# Shaping a nanobody against a DUF1617 family protein

The starting design is a 115-residue nanobody with no reliably predicted way of sitting on its target, a DUF1617 family protein from Shouchella clausii. All structures and changes in binding here are computed, not measured in the lab.

Target sequence: MQVKIKYAYLNATADLFYQMPARGKRSRHLVRVIKVIDERLKLIDEQKMELIKEHSHLNEDGEPKVIKTEDGEHFDIKDLEAFKKDIDELMNESLVIDGGDYEETLLTVKDILLNTDREFQGKEAVLYNYLCEQFEQC

Starting nanobody: QVQLVESGGGLVQAGGSLRLSCAASGFDESGLIRYWYRQAPGKEREWVAAIRGLRGNTEYADSVKGRFTISRDNAKNTVYLQMNSLKPEDTAVYYCYVFTLSPYWGQGTQVTVSA

Structure prediction before any mutation:
């Protein structure tokens, strides 16, 4: 079993799973998937900072320069379009959770997701449908 | 439009406390991760604390561990930085930050700690 989740959805996915009511084994398996997601989110944050550094004018310490504007302060990005393109490319990558040690965990989370009586609406309903599709591909 | 509104800065004596707030608007769920940074005069901007989503995962710079606490009120979409046992070295402009496609900080809030 293999589940793929786009980077752009990872934080919201972890929040959705965090809010799912569960006991015992089901709760443990939700937490395991949340931990996998959170570990990847830390790597993604580091990768975003590397992109900011790559695309920014640098200060004398070699760190991204910050400038003041009327809307606040922001990184001094050399080419905003190029930066946005690279960020979009990163966020369209996917976390892949392979079965192996996670096989039973993924099957348990799939069962929780597909059989919940929890109601979803708006953006959360779109996310829920996406996650159901990702878990059903297995 | 993303907006970050920082508040709660001021002048305080060493050993005192302040609570900073960062209210956010224009975010969807992806904007729930918040950072506090600070910049003292003549120094680089440095990371202070972070809080992630509803799960409340928190991290702190070593210089503030045990004295500062980051927290969140998800109903108000607001992140707080409780600063206790303040030292003159904590004097800085404090910034709320979110990693988005638009590199964006708030205007900052001044904290001044007198000896």
């Amino acid at each position: 079993m293999q589940v793929k989740i786009k980077y752009a959805y990872l934080n919201a996915t972890a929040d959705l799973f965090y809010q799912m009511p569960a006991r015992g084994k089901r709760s443990r398996h939700l937490v395991r998937v949340i931990k996998v997601i959170d570990e990847r989110l830390k790597l993604i944050d580091e990768q975003k900072m590397e992109l900011i550094k790559e695309h920014s004018h640098l200060n004398e310490d070699g760190e991204p320069k910050v400038i003041k504007t009327e809307d606040g302060e922001h990184f001094d990005i050399k080419d905003l379009e190029a930066f946005k393109k690279d960020i979009d490319e990163l966020m369209n990558e996917s976390l892949v959770i392979d079965g192996g040690d996670y096989e039973e965990t993924l099957l348990t989370v799939k069962d929780i997701l597909l059989n919940t009586d929890r109601e979803f609406q708006g953006k959360e309903a779109v996310l829920y449908n996406y996650l159901c599709e990702q878990f059903e591909q297995c | 439009q993303v907006q970050l509104v920082e508040s709660g800065g001021g002048l305080v004596q060493a050993g005192g406390s302040l609570r900073l707030s960062c209210a956010a608007s224009g975010f969807d769920e992806s904007g729930l991760i918040r950072y506090w940074y600070r910049q003292a005069p003549g120094k680089e901007r440095e990371w202070v604390a972070a809080i992630r989503g509803l799960r409340g995962n928190t991290e702190y710079a070593d210089s503030v561990k045990g004295r500062f606490t980051i927290s969140r009120d998800n109903a108000k979409n607001t992140v707080y930085l409780q600063m206790n046992s303040l030292k003159p070295e904590d004097t800085a402009v404090y910034y709320c930050y979110v990693f988005t496609l638009s590199p964006y900080w708030g205007q900052g809030t001044q904290v001044t700690v007198s000896a």

Residues are numbered sequentially along each chain, not by an antibody scheme. Every mutation is in the nanobody, and each mutant is compared with the parent, the best design so far.

## CDR3 and CDR1

Q: What does Ile33→Asp + Phe99→Lys do?

A: The mutant is expected to be a weaker binder. Two hydrophobic side chains, in CDR1 and CDR3, become charged, but neither design docks convincingly, so contacts cannot explain the difference.

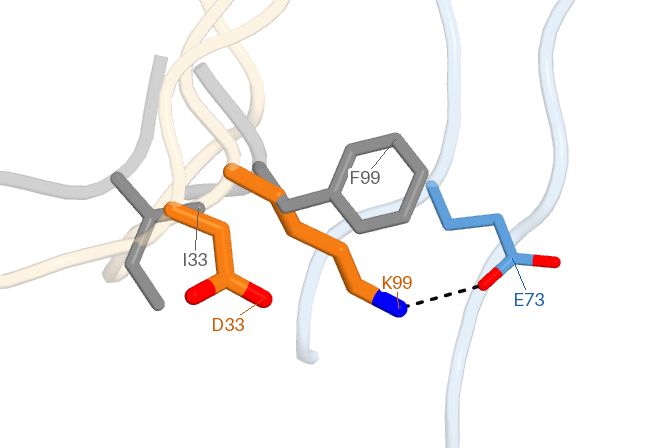
Ile33→Asp + Phe99→Lys near target Glu73, with the parent laid onto the new pose; old side chains are gray, new ones orange and target residues blue. In every panel, a dashed line is a polar contact in that particular model; the description keeps to bonds found in a majority of the models.

Q: How does Ser102→Arg fare in CDR3?

A: Predicted affinity rises sharply, and this becomes the parent. The nanobody now has a defined pose, although Arg102 only grazes the target's Leu80 and Phe83. Such light contact does not by itself explain the gain.

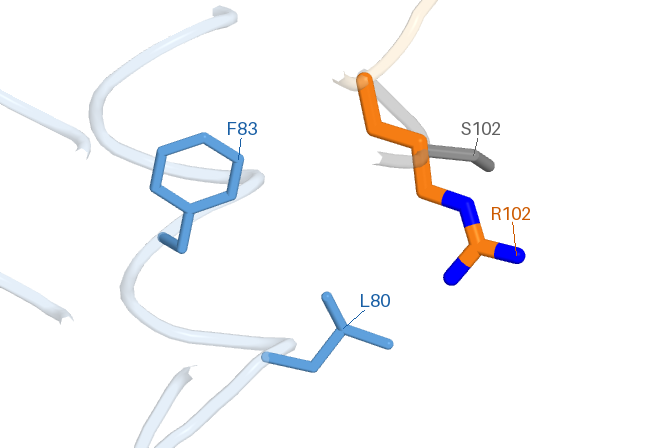
Ser102→Arg with target Leu80 and Phe83.

Q: What happens with Phe99→Tyr?

A: It is predicted to be very damaging. Phe99 nestles against the target's Lys48, Ile52, Phe83 and Ile87, whereas tyrosine just brushes Ile52 and Phe83. Binder Arg102 gains a hydrogen bond to target His74, but those to Asp15 and Glu70 disappear. This largely greasy patch probably accommodates a hydroxyl poorly.

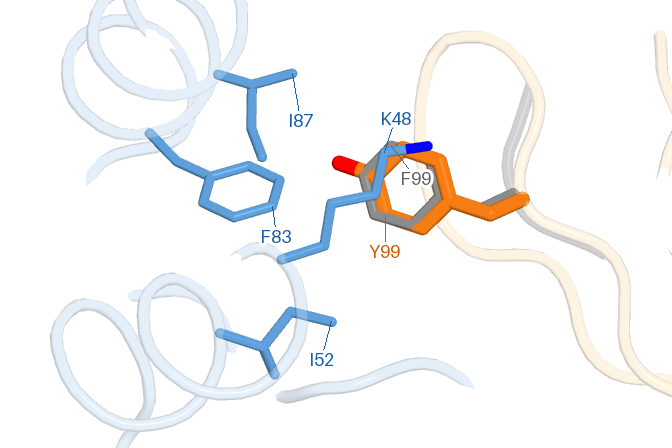
Phe99→Tyr with target Lys48, Ile52, Phe83 and Ile87.

## The loops around target Asn11 and Asp15

Q: What comes of Ile33→Phe + Arg55→Tyr?

A: Predicted affinity falls steeply. In the parent, CDR2's Arg55 forms salt bridges with the target's Asp15 and Asp38, hydrogen-bonds to Asn11 and lies against Ala14 and Tyr18. Tyrosine rests on Tyr18 and Ile34 but makes none of those polar links. Phe33 presses closer to target Asp45 than isoleucine does, the pose shifts, and binder Arg52 loses its salt bridge to Asp45. The missing charge at 55 is a plausible cause, though both mutations may contribute.

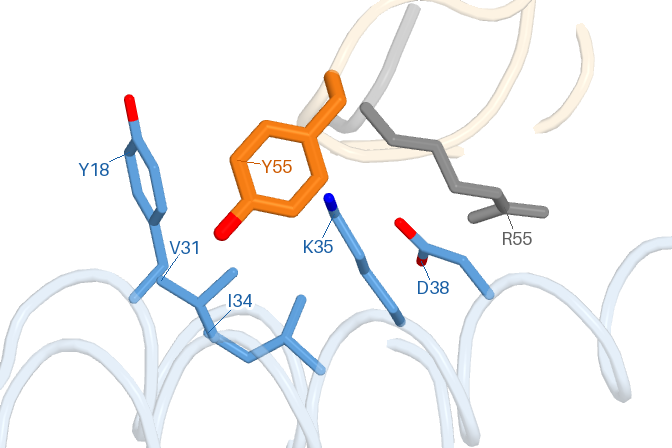
Arg55→Tyr with target Tyr18, Ile34 and Asp38, the parent laid onto the new pose.

Q: And Gly31→Ala + Leu54→Tyr?

A: A much weaker binder is expected. The parent's Gly31 and Leu54 make backbone hydrogen bonds to target Asn11 and Asp15 respectively, and Leu54 also leans on Asp15. The mutant has no dependable pose. Either larger side chain might crowd this close approach.

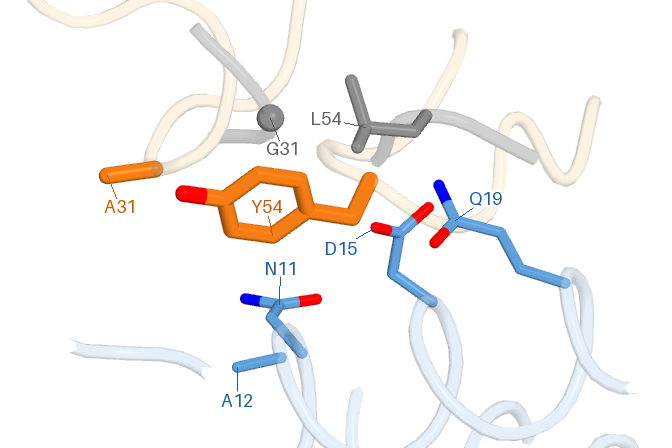
Gly31→Ala + Leu54→Tyr with target Asn11, Ala12, Asp15 and Gln19.

Q: What is the effect of Gly53→Leu + Arg55→Tyr?

A: The pair is predicted to be severely damaging. Gly53 lightly touches target Asn11 and Asp15, beside Arg55's polar network. With bulk added at one position and charge removed from the other, the docking becomes uncertain, and the two effects cannot be separated.

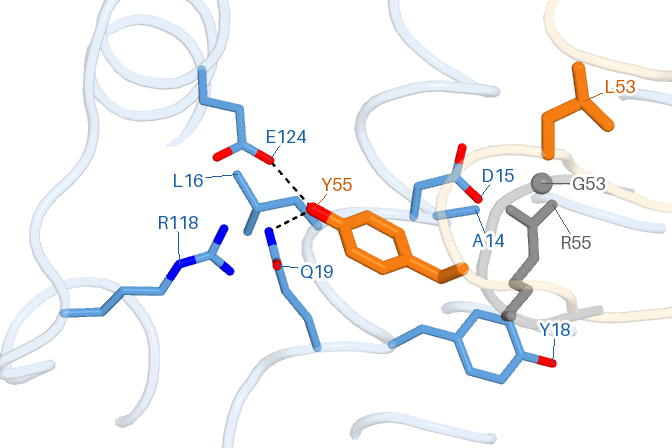
Gly53→Leu + Arg55→Tyr with target residues including Ala14, Asp15, Tyr18 and Gln19.

## CDR3 by the target's strand, and the CDR2 turn

Q: What does Ser30→Lys + Pro103→Gly bring?

A: This mutant is expected to be a stronger binder, and both mutations carry forward. Position 30 makes no lasting contact either way. Pro103 sits against the target's Ile52, Phe75 and Phe83, while glycine instead forms a backbone-to-backbone hydrogen bond with Phe75. Binder Arg102 gains a salt bridge to target Asp71 and packing against His74, though framework contacts with Glu73 go. Glycine's flexibility and free backbone NH may suit pairing with this strand, but the mutation is not tested alone.

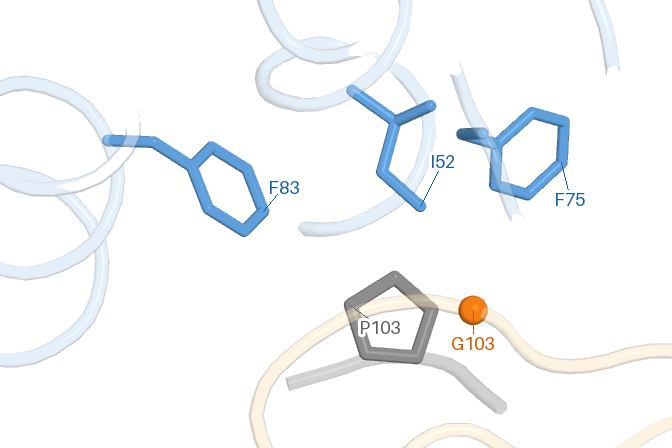
Pro103→Gly with target Ile52, Phe75 and Phe83.

Q: What about Arg55→Leu alone?

A: Predicted affinity drops a long way. Leucine's side chain cannot replace arginine's salt bridges to target Asp15 and Asp38 or its hydrogen bonds to Asn11, and no clear pose remains. Together with the tyrosine mutants, this suggests the site needs positive charge and hydrogen-bond donors, beyond mere packing.

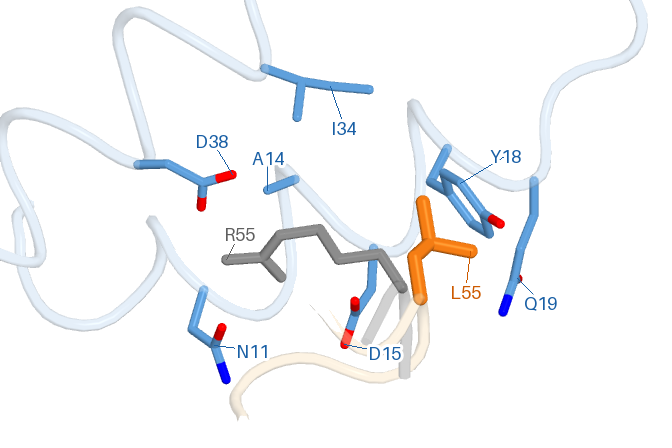
Arg55→Leu laid onto the parent's pose, with target residues including Asn11, Asp15 and Asp38.

Q: How does Gly53→Arg fare?

A: It is predicted to do substantial damage. Glycine skims target Asn11 and Asp15, but arginine finds no consistent partner. Binder Arg52 gains a salt bridge to target Asp38, yet Leu54 and Arg55 both lose their backbone hydrogen bonds to Asp15. As with leucine here, a large side chain probably distorts the turn.

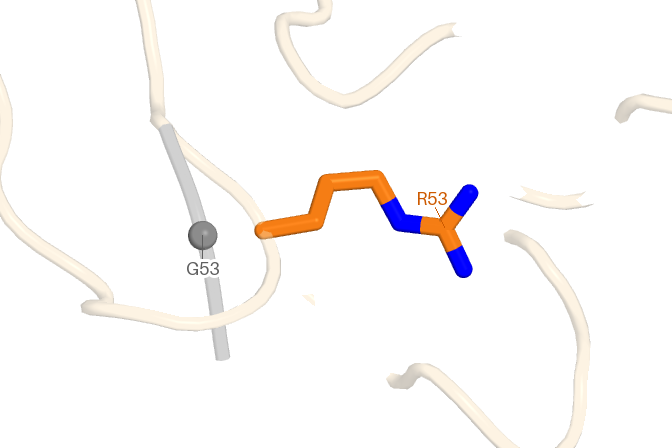
Gly53→Arg, with the parent laid onto the new pose and no target residue close enough to draw.

## In and around CDR1 and CDR3

Q: What happens with Thr100→Leu?

A: The mutation is predicted to be advantageous and joins the parent. Neither side chain contacts the target steadily. However, neighboring Leu101 now rests on target Phe83 and Ile87, and Tyr104 on Gly72, while binder Asn57 loses a hydrogen bond to Asp38. The benefit looks indirect, perhaps through the shape of CDR3.

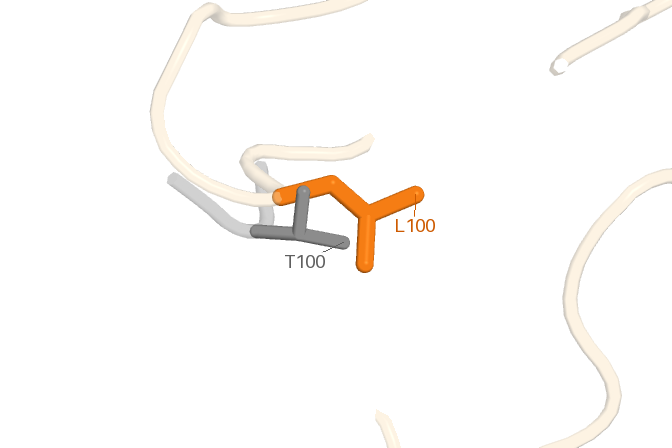
Thr100→Leu, with no target residue close enough to draw.

Q: What does Leu32→Ala + Arg34→Met do?

A: The pair is predicted to be tolerated, with essentially no change, so the parent stays. Neither CDR1 position engages the target consistently before or after. Binder Ile33 settles against target Asn11 and Asn57 regains its bond to Asp38, without evident benefit.

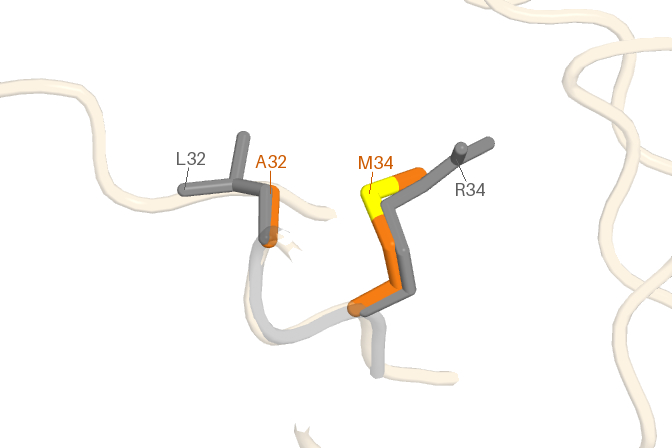
Leu32→Ala + Arg34→Met, with no target residue near enough to show.

Q: And Gly31→Ser + Arg34→Met?

A: This is expected to be a far weaker binder. Gly31's backbone hydrogen bond to target Asn11 dwindles to a glancing touch with serine, and binder Leu54 and Arg55 lose their backbone bonds to Asp15. Met34 again stays clear of the target and was tolerated alongside Ala32, making serine the likelier cause. The earlier alanine mutant also fits a need for glycine at 31.

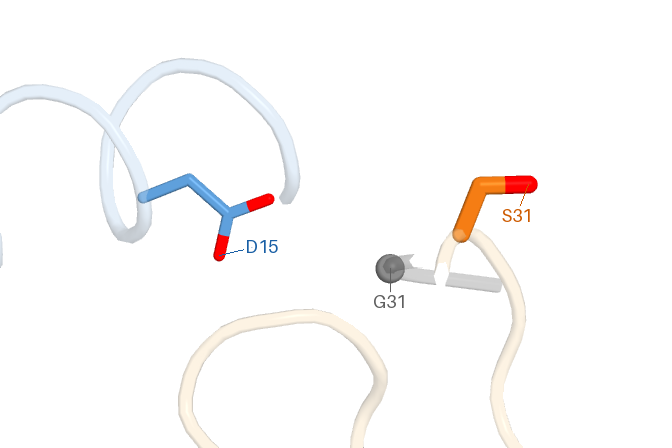
Gly31→Ser with target Asp15.

Q: What comes of Ile33→Thr + Leu101→Glu?

A: Predicted affinity rises, making this the new parent. Position 33 swaps a faint contact with target Asp45 for one with Asn11. Leu101 lies against target Leu80, Phe83 and Ile87, whereas glutamate only brushes Phe83. Binder Asn57 recovers its hydrogen bond to Asp38, but Arg102 loses a backbone bond to Phe75 and Tyr104 leaves Gly72. These contacts do not readily explain the gain, and neither mutation can be credited alone.

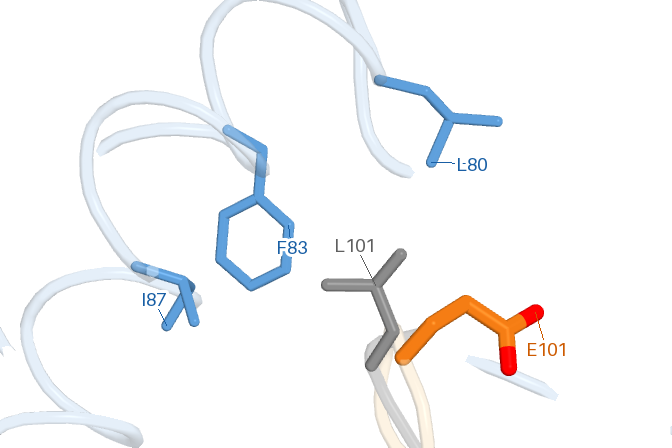
Leu101→Glu with target Leu80, Phe83 and Ile87.

## Around target Asp38, Asp45 and Asp71

Q: What is the effect of Asn57→Phe + Arg102→Gly?

A: Predicted affinity falls heavily. Phe57 keeps asparagine's packing against target Asp38 but loses the hydrogen bond. Gly102 gives up arginine's salt bridge to target Asp71 and packing with His74 and Leu80, merely skimming Ile52, Phe75 and Phe83. The binder also gains contacts with Glu73 while losing those of Val2 with Asp71, Trp47 with Lys42 and Tyr97 with Met49. Given the earlier gain from Arg102, its removal probably matters, though Phe57 may contribute.

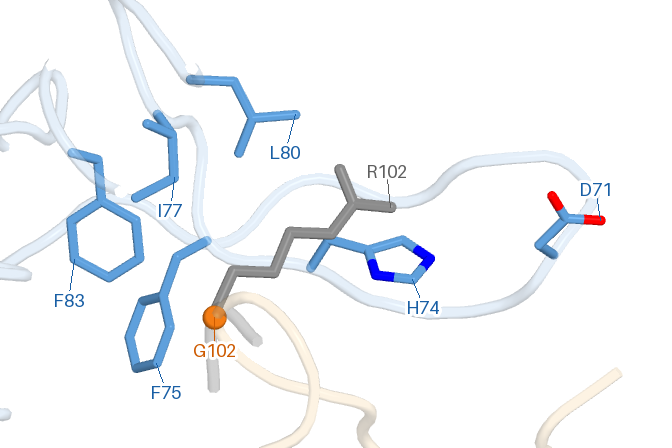
Arg102→Gly with target residues including Asp71, His74, Phe75 and Leu80.

Q: How does Tyr35→Arg fare in CDR1?

A: It is predicted to be highly damaging. Tyrosine both hydrogen-bonds to target Asp45 and lies against it, and arginine substitutes a salt bridge. Contacts with target Glu73 appear, but binder Val2, Trp47 and Tyr97 lose the same partners as in the previous mutant. The ring's shape may help seat the nanobody in a way that matching charge cannot.

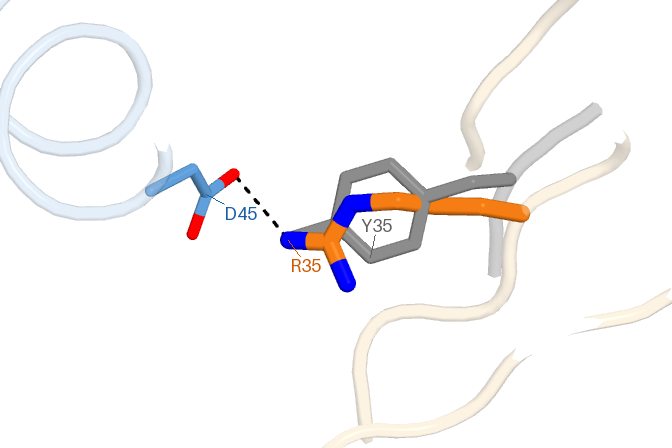
Tyr35→Arg with target Asp45.

## What this target wants

The best design carries Ser30→Lys + Ile33→Thr + Thr100→Leu + Leu101→Glu + Ser102→Arg + Pro103→Gly. It has a confidently modelled interface and is expected to be a far stronger binder than the start.

Final nanobody: QVQLVESGGGLVQAGGSLRLSCAASGFDEKGLTRYWYRQAPGKEREWVAAIRGLRGNTEYADSVKGRFTISRDNAKNTVYLQMNSLKPEDTAVYYCYVFLERGYWGQGTQVTVSA

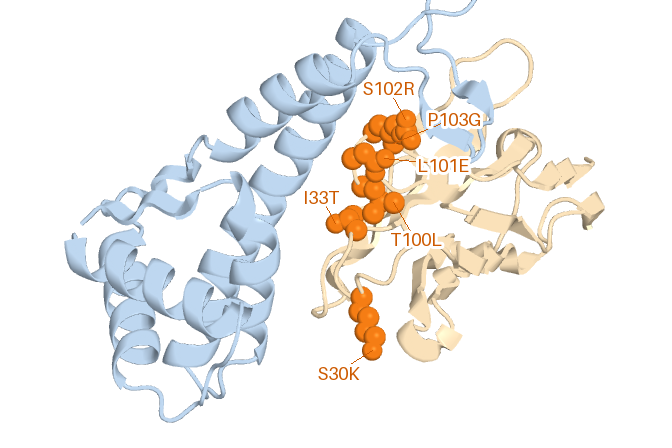
The final complex, with the target pale blue, the binder pale orange and side chains that differ from the start as orange spheres.

The predictions favor arginine at binder position 55, bridging target Asp15 and Asp38, and at 102, reaching Asp71. They favor Phe99 on the hydrophobic patch of Ile52, Phe83 and Ile87, and Tyr35 against Asp45. Glycines at 31 and 53 appear to let the loops approach Asn11 and Asp15. Along the target's strand, binder Gly103 and Trp105 make backbone bonds to Phe75 and Glu73 respectively.

The predictions argue against side chains at 31 or 53, uncharged replacements for either of those arginines, a hydroxyl on the ring at 99, and trading Tyr35 for a salt bridge. Positions 32 and 34 look more forgiving, while 100 shows that a residue without steady target contact can still shape the predicted fit.